# Fitting a nanobody to a helical patch on a MarR regulator

A helical surface that mixes greasy side chains, small alanines and scattered charges poses an awkward chemical problem. A binder has to cover the nonpolar parts without stranding polar groups away from water. Here that surface belongs to a MarR-family DNA-binding transcriptional regulator from Actinomycetes, possibly just one domain of it.

Target sequence: MRKEAEHARIDDQLCFALYSASLAVSGAYRAMLKQHGLTYPQYLAMLALWERDGCSVAELGSALRLESSTLSPMLKRLEALTLVSRRRSRDDERVTLLTVTPRGWLLEAAVTPVREEIESSTGLDAEAFAALRESLFVLRDRFA

Starting nanobody: EVQLVESGGGLVQAGGSLRLSCVASGILSTTRGNAWYRQPPGNERDWVATIAGDETMYADSVKGRFTVSRDNAKNTLYLQMNSLEPEDTATYYCWDSRYRIWGQGTLVTVSS

Backbone model:
């Protein structure tokens, strides 16, 4: 049965599903993040740093899957907002370490209810939420 | 398993004061955030106040009336609530960034 490819319809395309879902989710965060002067990529960087305070710039880049050319101006902005500070490692002065400032920790607390509300708005229970997230990571890793 | 236990809630008349306490069973960070939230009856949980290091930040609705503080020797977070209004009626929850946990809440009722 090769009569007509369902690939012609945009709603059958995995690429469109990912694109439209990403726009919808990032859009849900943008209104809240605007109140705090953050872009969505800057918020993702803070998420990583709240989990791994004291990590290196290289480790952050790996976690976010970002090149240094994208990461460097992002970190400059986070420093200008007084959310993150940079220092050289005591063990290797060529390594730059990232520390969340007190203002950066204040931000985590302020945004936590909005993140929880957005996650609740998916309508997914904890098991389904985790399964969806895992499926997306499996897909991501196949194209890495 | 670290737990947060709030206390100090109760019934108070408008214009009154209460001090809430939140005792952690584990060691609180001296730099990471601790926060108070509240959930008014039938409404969503709202952020109230945060302390991180020696800095504090407050929701506009409570600025000048509420003070958050932390006693690291006692692993305790406090919320001093002054000039209470009926709109402050809510269950108050503490939150810890280090352990990413919530307390069970303490009810504050402000009567007019």
């Amino acid at each position: 049965m090769r009569k007509e490819a369902e690939h012609a319809r945009i709603d059958d395309q995995l690429c469109f599903a990912l694109y439209s879902a990403s726009l919808a989710v990032s859009g849900a965060y943008r209104a809240m993040l605007k109140q705090h002067g953050l872009t969505y990529p800057q918020y993702l960087a803070m998420l990583a740093l709240w989990e791994r305070d004291g990590c290196s710039v290289a480790e952050l880049g790996s976690a976010l899957r970002l090149e240094s050319s994208t990461l460097s101006p992002m970190l400059k902005r986070l420093e200008a907002l007084t959310l993150v500070s940079r220092r050289r490692s005591r063990d290797d002065e060529r390594v730059t370490l990232l520390t969340v400032t007190p203002r950066g920790w204040l931000l985590e607390a302020a945004v936590t209810p909005v993140r929880e509300e957005i996650e609740s708005s998916t309508g997914l229970d904890a098991e389904a939420f985790a399964a969806l997230r895992e499926s997306l990571f499996v897909l991501r890793d196949r194209f890495a | 398993e670290v737990q947060l236990v709030e206390s100090g809630g109760g019934l108070v008349q408008a214009g009154g004061s209460l001090r809430l306490s939140c005792v952690a069973s584990g060691i609180l960070s001296t730099t990471r955030g601790n926060a108070w939230y509240r959930q008014p009856p039938g409404n969503e949980r709202d952020w109230v106040a945060t302390i991180a290091g020696d800095e504090t930040m407050y929701a506009d609705s409570v600025k000048g009336r509420f003070t958050v503080s932390r006693d690291n020797a006692k692993n305790t977070l406090y919320l001093q609530m002054n000039s209470l209004e009926p709109e402050d009626t809510a269950t108050y929850y503490c939150w810890d960034s280090r352990y990413r946990i919530w307390g069970q809440g303490t009810l504050v009722t402000v009567s007019s």

All structures and binding changes here come from computation, and none was measured in the lab. Numbering runs sequentially along each chain rather than following an antibody scheme. Mutations are always in the nanobody, and each mutant is built on and compared with the baseline, the best design so far.

## The edges of the interface

Q: E55 in CDR2 rests against target P102, and S97 in CDR3 hydrogen-bonds to target E108. What do E55Y and S97Y do together?

A: Predicted affinity falls sharply, and no reliable binding pose emerges. Two new aromatic rings may be too bulky, though either could be responsible.

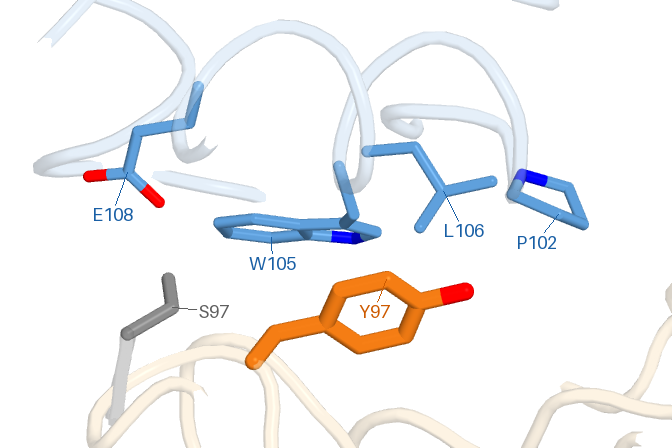
S97Y near target P102, W105, L106 and E108, with the old side chain gray, the new one orange and target residues blue. These views use one predicted model apiece and draw its polar contacts as dashes; the text goes by what most predictions agree on, which may be fewer bonds.

Q: R100 in CDR3 forms a salt bridge with target E108. How does R100Y fare?

A: Predicted affinity is essentially unchanged, so the baseline stays. The tyrosine hydrogen-bonds to target R115 instead, and one exposed polar contact may be worth about as much as the other.

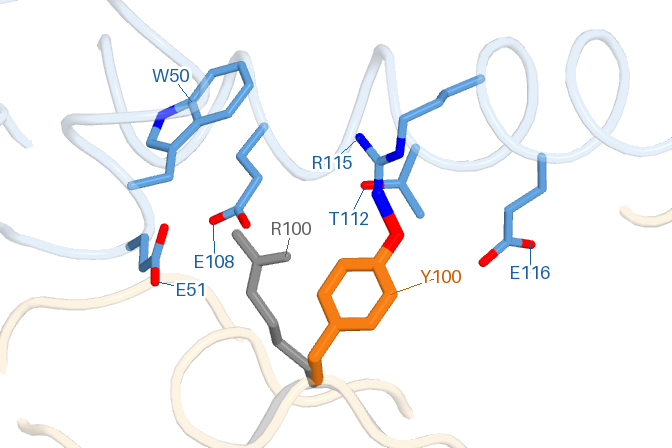
R100Y with target E108, T112, R115 and E116 among the surrounding residues.

Q: T31 in CDR1 grazes target W105, while R98 in CDR3 has no lasting contact. What about T31E with R98P?

A: The predicted effect is negative. E31 only brushes target P102 and W105, and P98 makes no stable contact, so the interface offers little explanation. Proline might restrict the shape of CDR3.

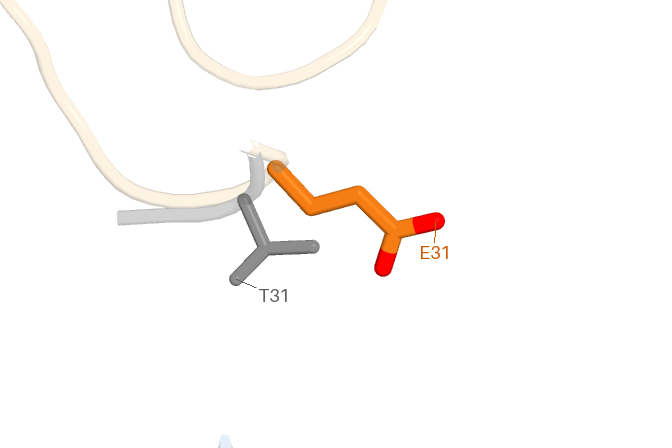
T31E, with no target residue near enough to draw.

## The surface around target W105 and L106

Q: G33 lightly touches target W105, and T56 does the same to target L106. What follows from G33L and T56V?

A: A large predicted loss, with no dependable pose. Leucine may not fit where glycine had no side chain, but the valine's share is unknown.

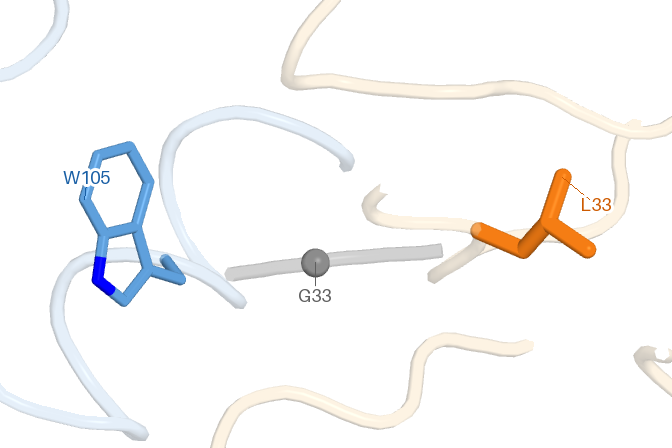
G33L beside target W105, overlaid on the earlier design's pose.

Q: In CDR2, T50 sits against target L106 and A109, and I51 skims target L106. How do T50Y and I51L perform?

A: This mutant is expected to be a much weaker binder, and its placement is uncertain. T50 already meets the helix, so a tyrosine there plausibly pushes the partners apart.

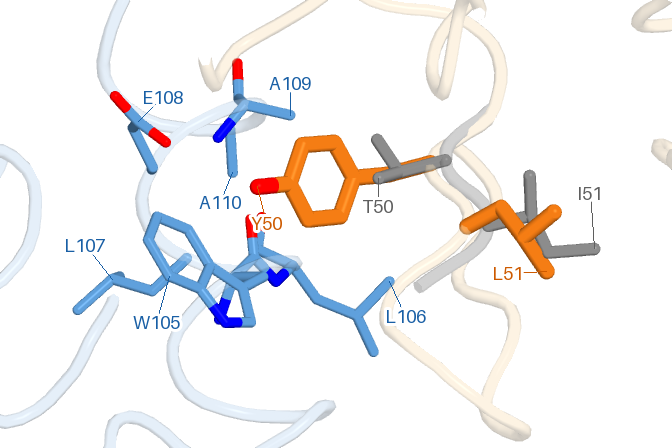
T50Y and I51L with target W105 through A110, overlaid on the earlier design's pose.

Q: R32 lies on target W105 and hydrogen-bonds to the backbone of target W50. A52 nestles against target P102, W105 and L106. What happens with R32W and A52W?

A: Predicted affinity drops steeply, leaving no trustworthy pose. Tryptophan may overfill the alanine's niche, and losing the arginine could also matter.

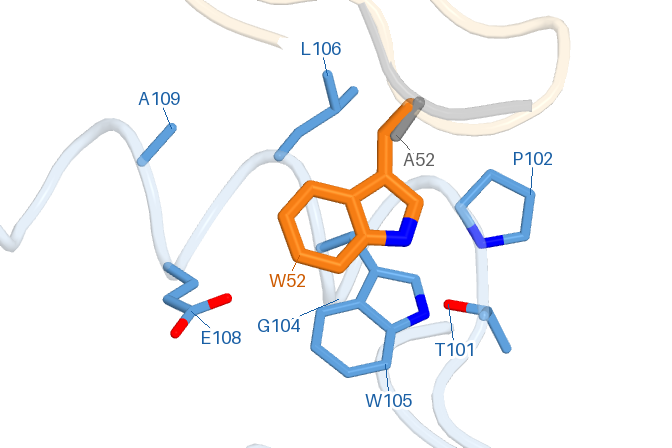
A52W near target P102, W105, L106 and A109, overlaid on the earlier design's pose.

Q: A52 fills that same niche, and nearby E55 leans on target P102. What about A52V with E55P?

A: The predicted effect is strongly negative, and the complex cannot be placed with confidence. Even valine may crowd position 52, or proline may distort the CDR2 turn. The original baseline stands.

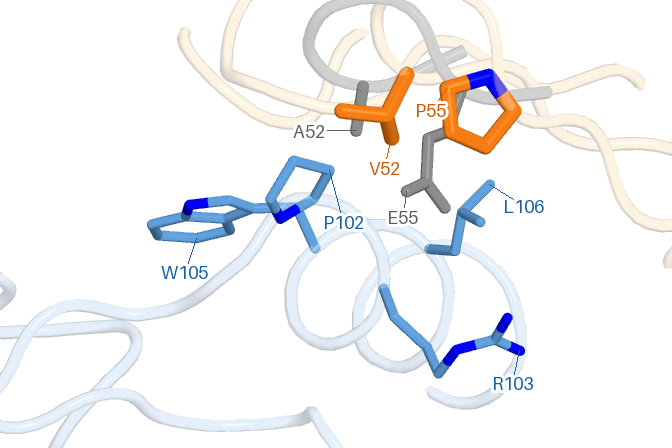
A52V and E55P beside target P102, R103, W105 and L106.

## The middle of the helix

Q: N34 in CDR1 has no consistent target contact, and S97 hydrogen-bonds to target E108. What do N34S and S97I bring?

A: A predicted gain, and both enter the baseline. I97 packs against target E108, while S34 just reaches target A109.

The pose also shifts. R32 gives up its bond to target W50 and forms a salt bridge with target E108. Framework Y37 moves its hydrogen bond from the backbone of target A109 to that of A110 and meets target V114, while A52 leaves target P102. The benefit may come from this reseating, and neither mutation can claim it alone.

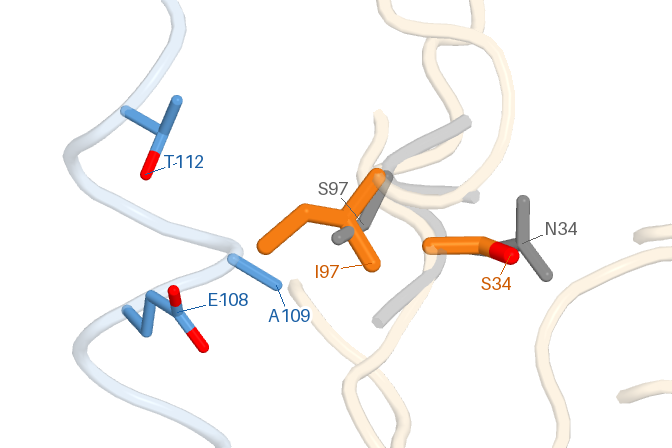
S97I and N34S near target E108, A109 and T112, with the old binder overlaid on the new pose.

Q: A35 makes only glancing contact with target A109. What does A35S change?

A: Predicted affinity rises, and S35 is carried forward. Its hydroxyl hydrogen-bonds to the backbone of target A109. Alanine's tiny side chain leaves the helix backbone accessible, and serine seems to reach it with little added bulk.

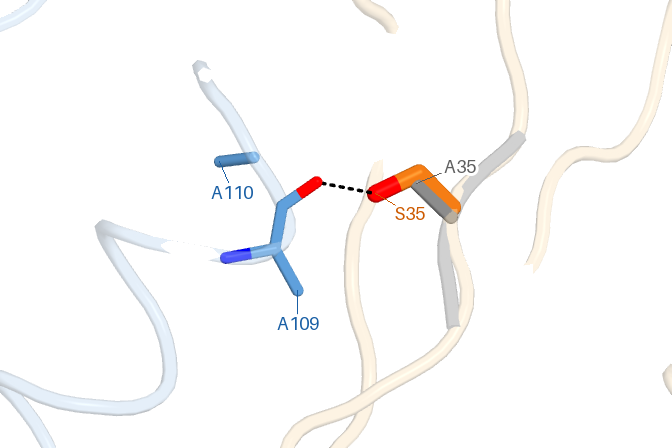
A35S beside target A109 and A110.

## The flanking contacts

Q: G53 has no regular contact, while M57 now lies across target R103, L106 and L107. How do G53A and M57K fare?

A: The result is a heavy predicted loss without a reliable pose. Lysine would bring a positive charge to two leucines and an arginine, a likely mismatch. The CDR2 turn may also need glycine's flexibility.

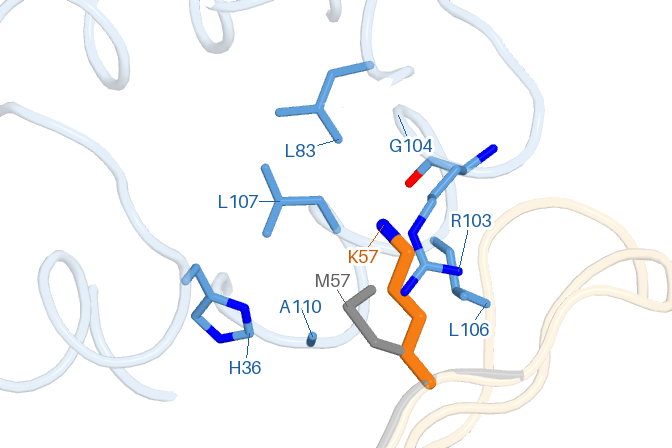
M57K near target R103, L106, L107 and A110, overlaid on the earlier design's pose.

Q: T56 brushes target R103 and L106, and I97 rests on target E108. What is the effect of T56K with I97Y?

A: Predicted affinity falls a long way. Y97 hydrogen-bonds to target E108 and packs against it, A109 and T112, while K56 merely grazes target L106. However, S35 loses its hydrogen bond, W95 leaves target A109 and W47 leaves target Q35. The ring may win its contacts at its neighbors' expense, although the lysine could contribute.

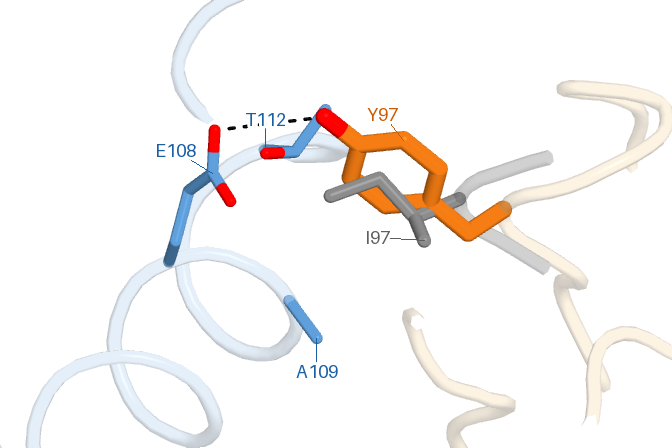
I97Y with target E108, A109 and T112.

## The CDR1 and CDR2 face

Q: S34 just reaches target A109. What does S34Y do?

A: The mutant is expected to be a far weaker binder. Y34 has no persistent target contact and I97 gains one with target A109, which doesn't explain the drop. Perhaps the ring disturbs the nanobody's own packing.

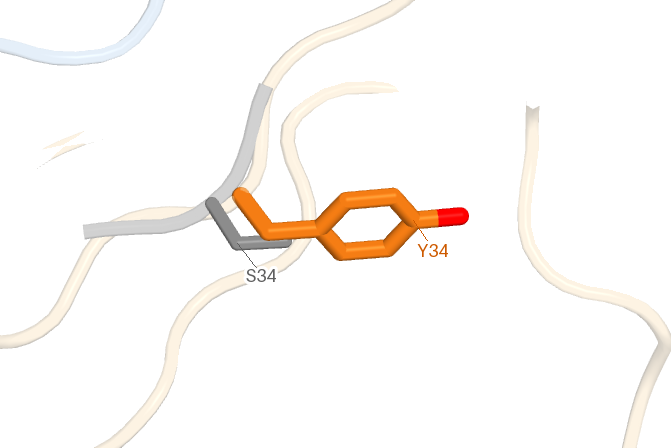
S34Y, with no target residue within drawing range.

Q: T30 has no stable contact, and T50 now presses on target L106, A109 and A110. What about T30R with T50S?

A: The predicted effect is positive, and both join the baseline. S50 keeps target L106 and A110, I97 picks up target A109, and E55 moves from target L106 to R103. Removing a methyl group may let the surfaces settle together. R30 makes no steady contact, but an indirect contribution remains possible.

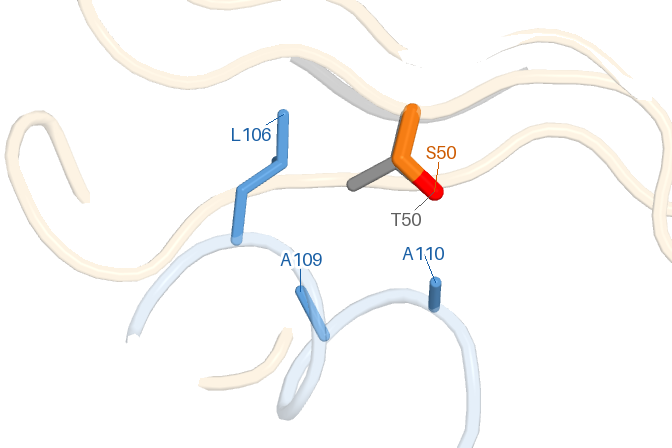
T50S beside target L106, A109 and A110.

Q: R32 pairs with target E108, and G33 skims target L106 and A109. How do R32K and G33A perform?

A: Predicted affinity plunges. Both new residues lie against target W105, the salt bridge is gone, and the pose shifts. S35 loses its hydrogen bond, while Y37 leaves target V114 and slips back from the backbone of target A110 to A109. Lysine may not reproduce arginine's geometry, or alanine's methyl may displace the helix.

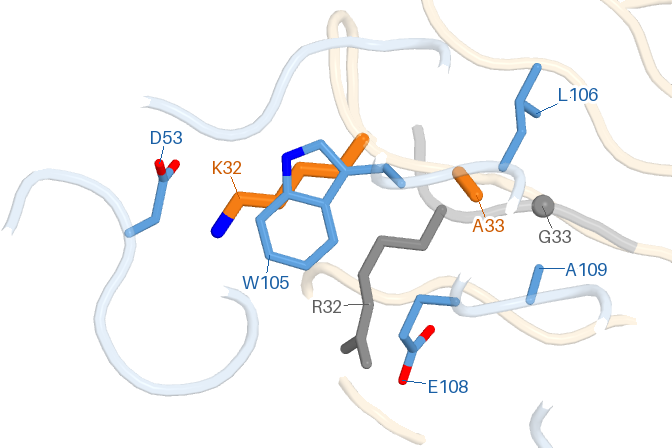
R32K and G33A near target W105, L106, E108 and A109.

Q: T31 grazes target W105, and A59 grazes target Q35. What comes of T31L and A59P?

A: A predicted loss. Both contacts remain marginal, and I97 lets go of target A109. These small changes give no clear cause.

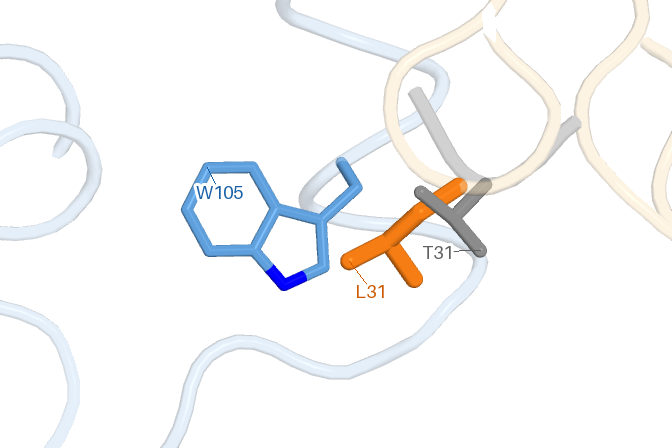
T31L beside target W105.

Q: S35 bonds to the backbone of target A109, and S50 sits on target L106 and A110. What if S35A and S50T restore the starting residues?

A: Predicted affinity falls, so the serines stay. A35 cannot make the hydrogen bond, and T50 packs on target L106 and A109. Target R103 loses both its salt bridge with E55 and its hydrogen bond to the T56 backbone. This supports the serines as a pair without separating their effects.

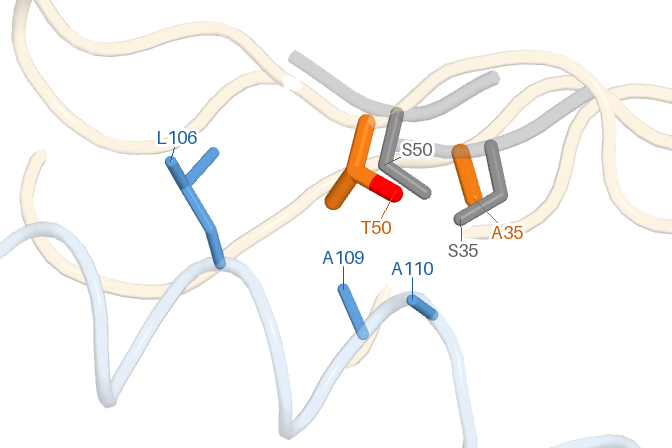
S50T and S35A near target L106, A109 and A110.

## What this target wants

The best design carries T30R, N34S, A35S, T50S and S97I. Its modelled interface is confident, and it is expected to be a much stronger binder than the starting nanobody.

Final nanobody: EVQLVESGGGLVQAGGSLRLSCVASGILSRTRGSSWYRQPPGNERDWVASIAGDETMYADSVKGRFTVSRDNAKNTLYLQMNSLEPEDTATYYCWDIRYRIWGQGTLVTVSS

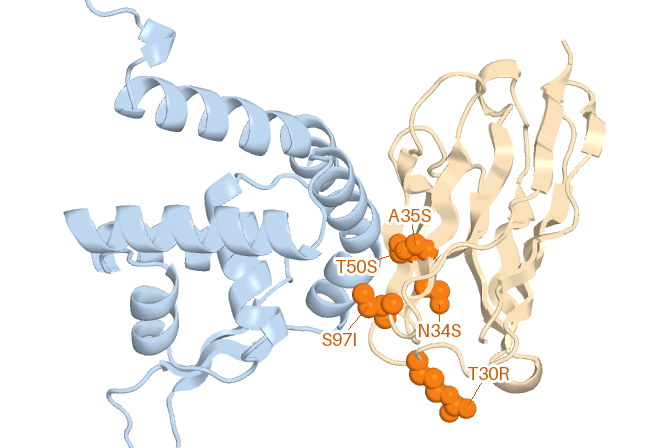
The final complex, with the target pale blue, the binder pale orange and side chains that differ from the start as orange spheres.

The predictions favor small side chains facing target L106, A109 and A110. Serine at binder position 35 has the clearest support, since its backbone hydrogen bond and predicted gain come from a single mutation. Serines at 34 and 50 also appear suitable.

Larger binder residues surround this center. M57 covers target L106 and L107, and I97 lies along target E108, A109 and T112. Y37, W95 and W102 gather on target P113, with Y37 also bonding to the backbone of target A110, and W47 meets target H36 and A110.

Charges pair up at the margins: binder R32 with target E108, and binder E55 with target R103. Binder R100 reaches target E116 but also sits near the like charge of target R115, and it seemed replaceable in the starting pose.

The predictions mainly disfavor added bulk. Tyrosine at binder position 34 brings a large predicted loss by itself. So does every mutant that enlarges G33 or A52, puts tyrosine at 50 or 97, or puts lysine at 32 or 57, although those always come with a second mutation. The favored binder stays compact against the helix and leaves room for hydroxyls to reach its backbone.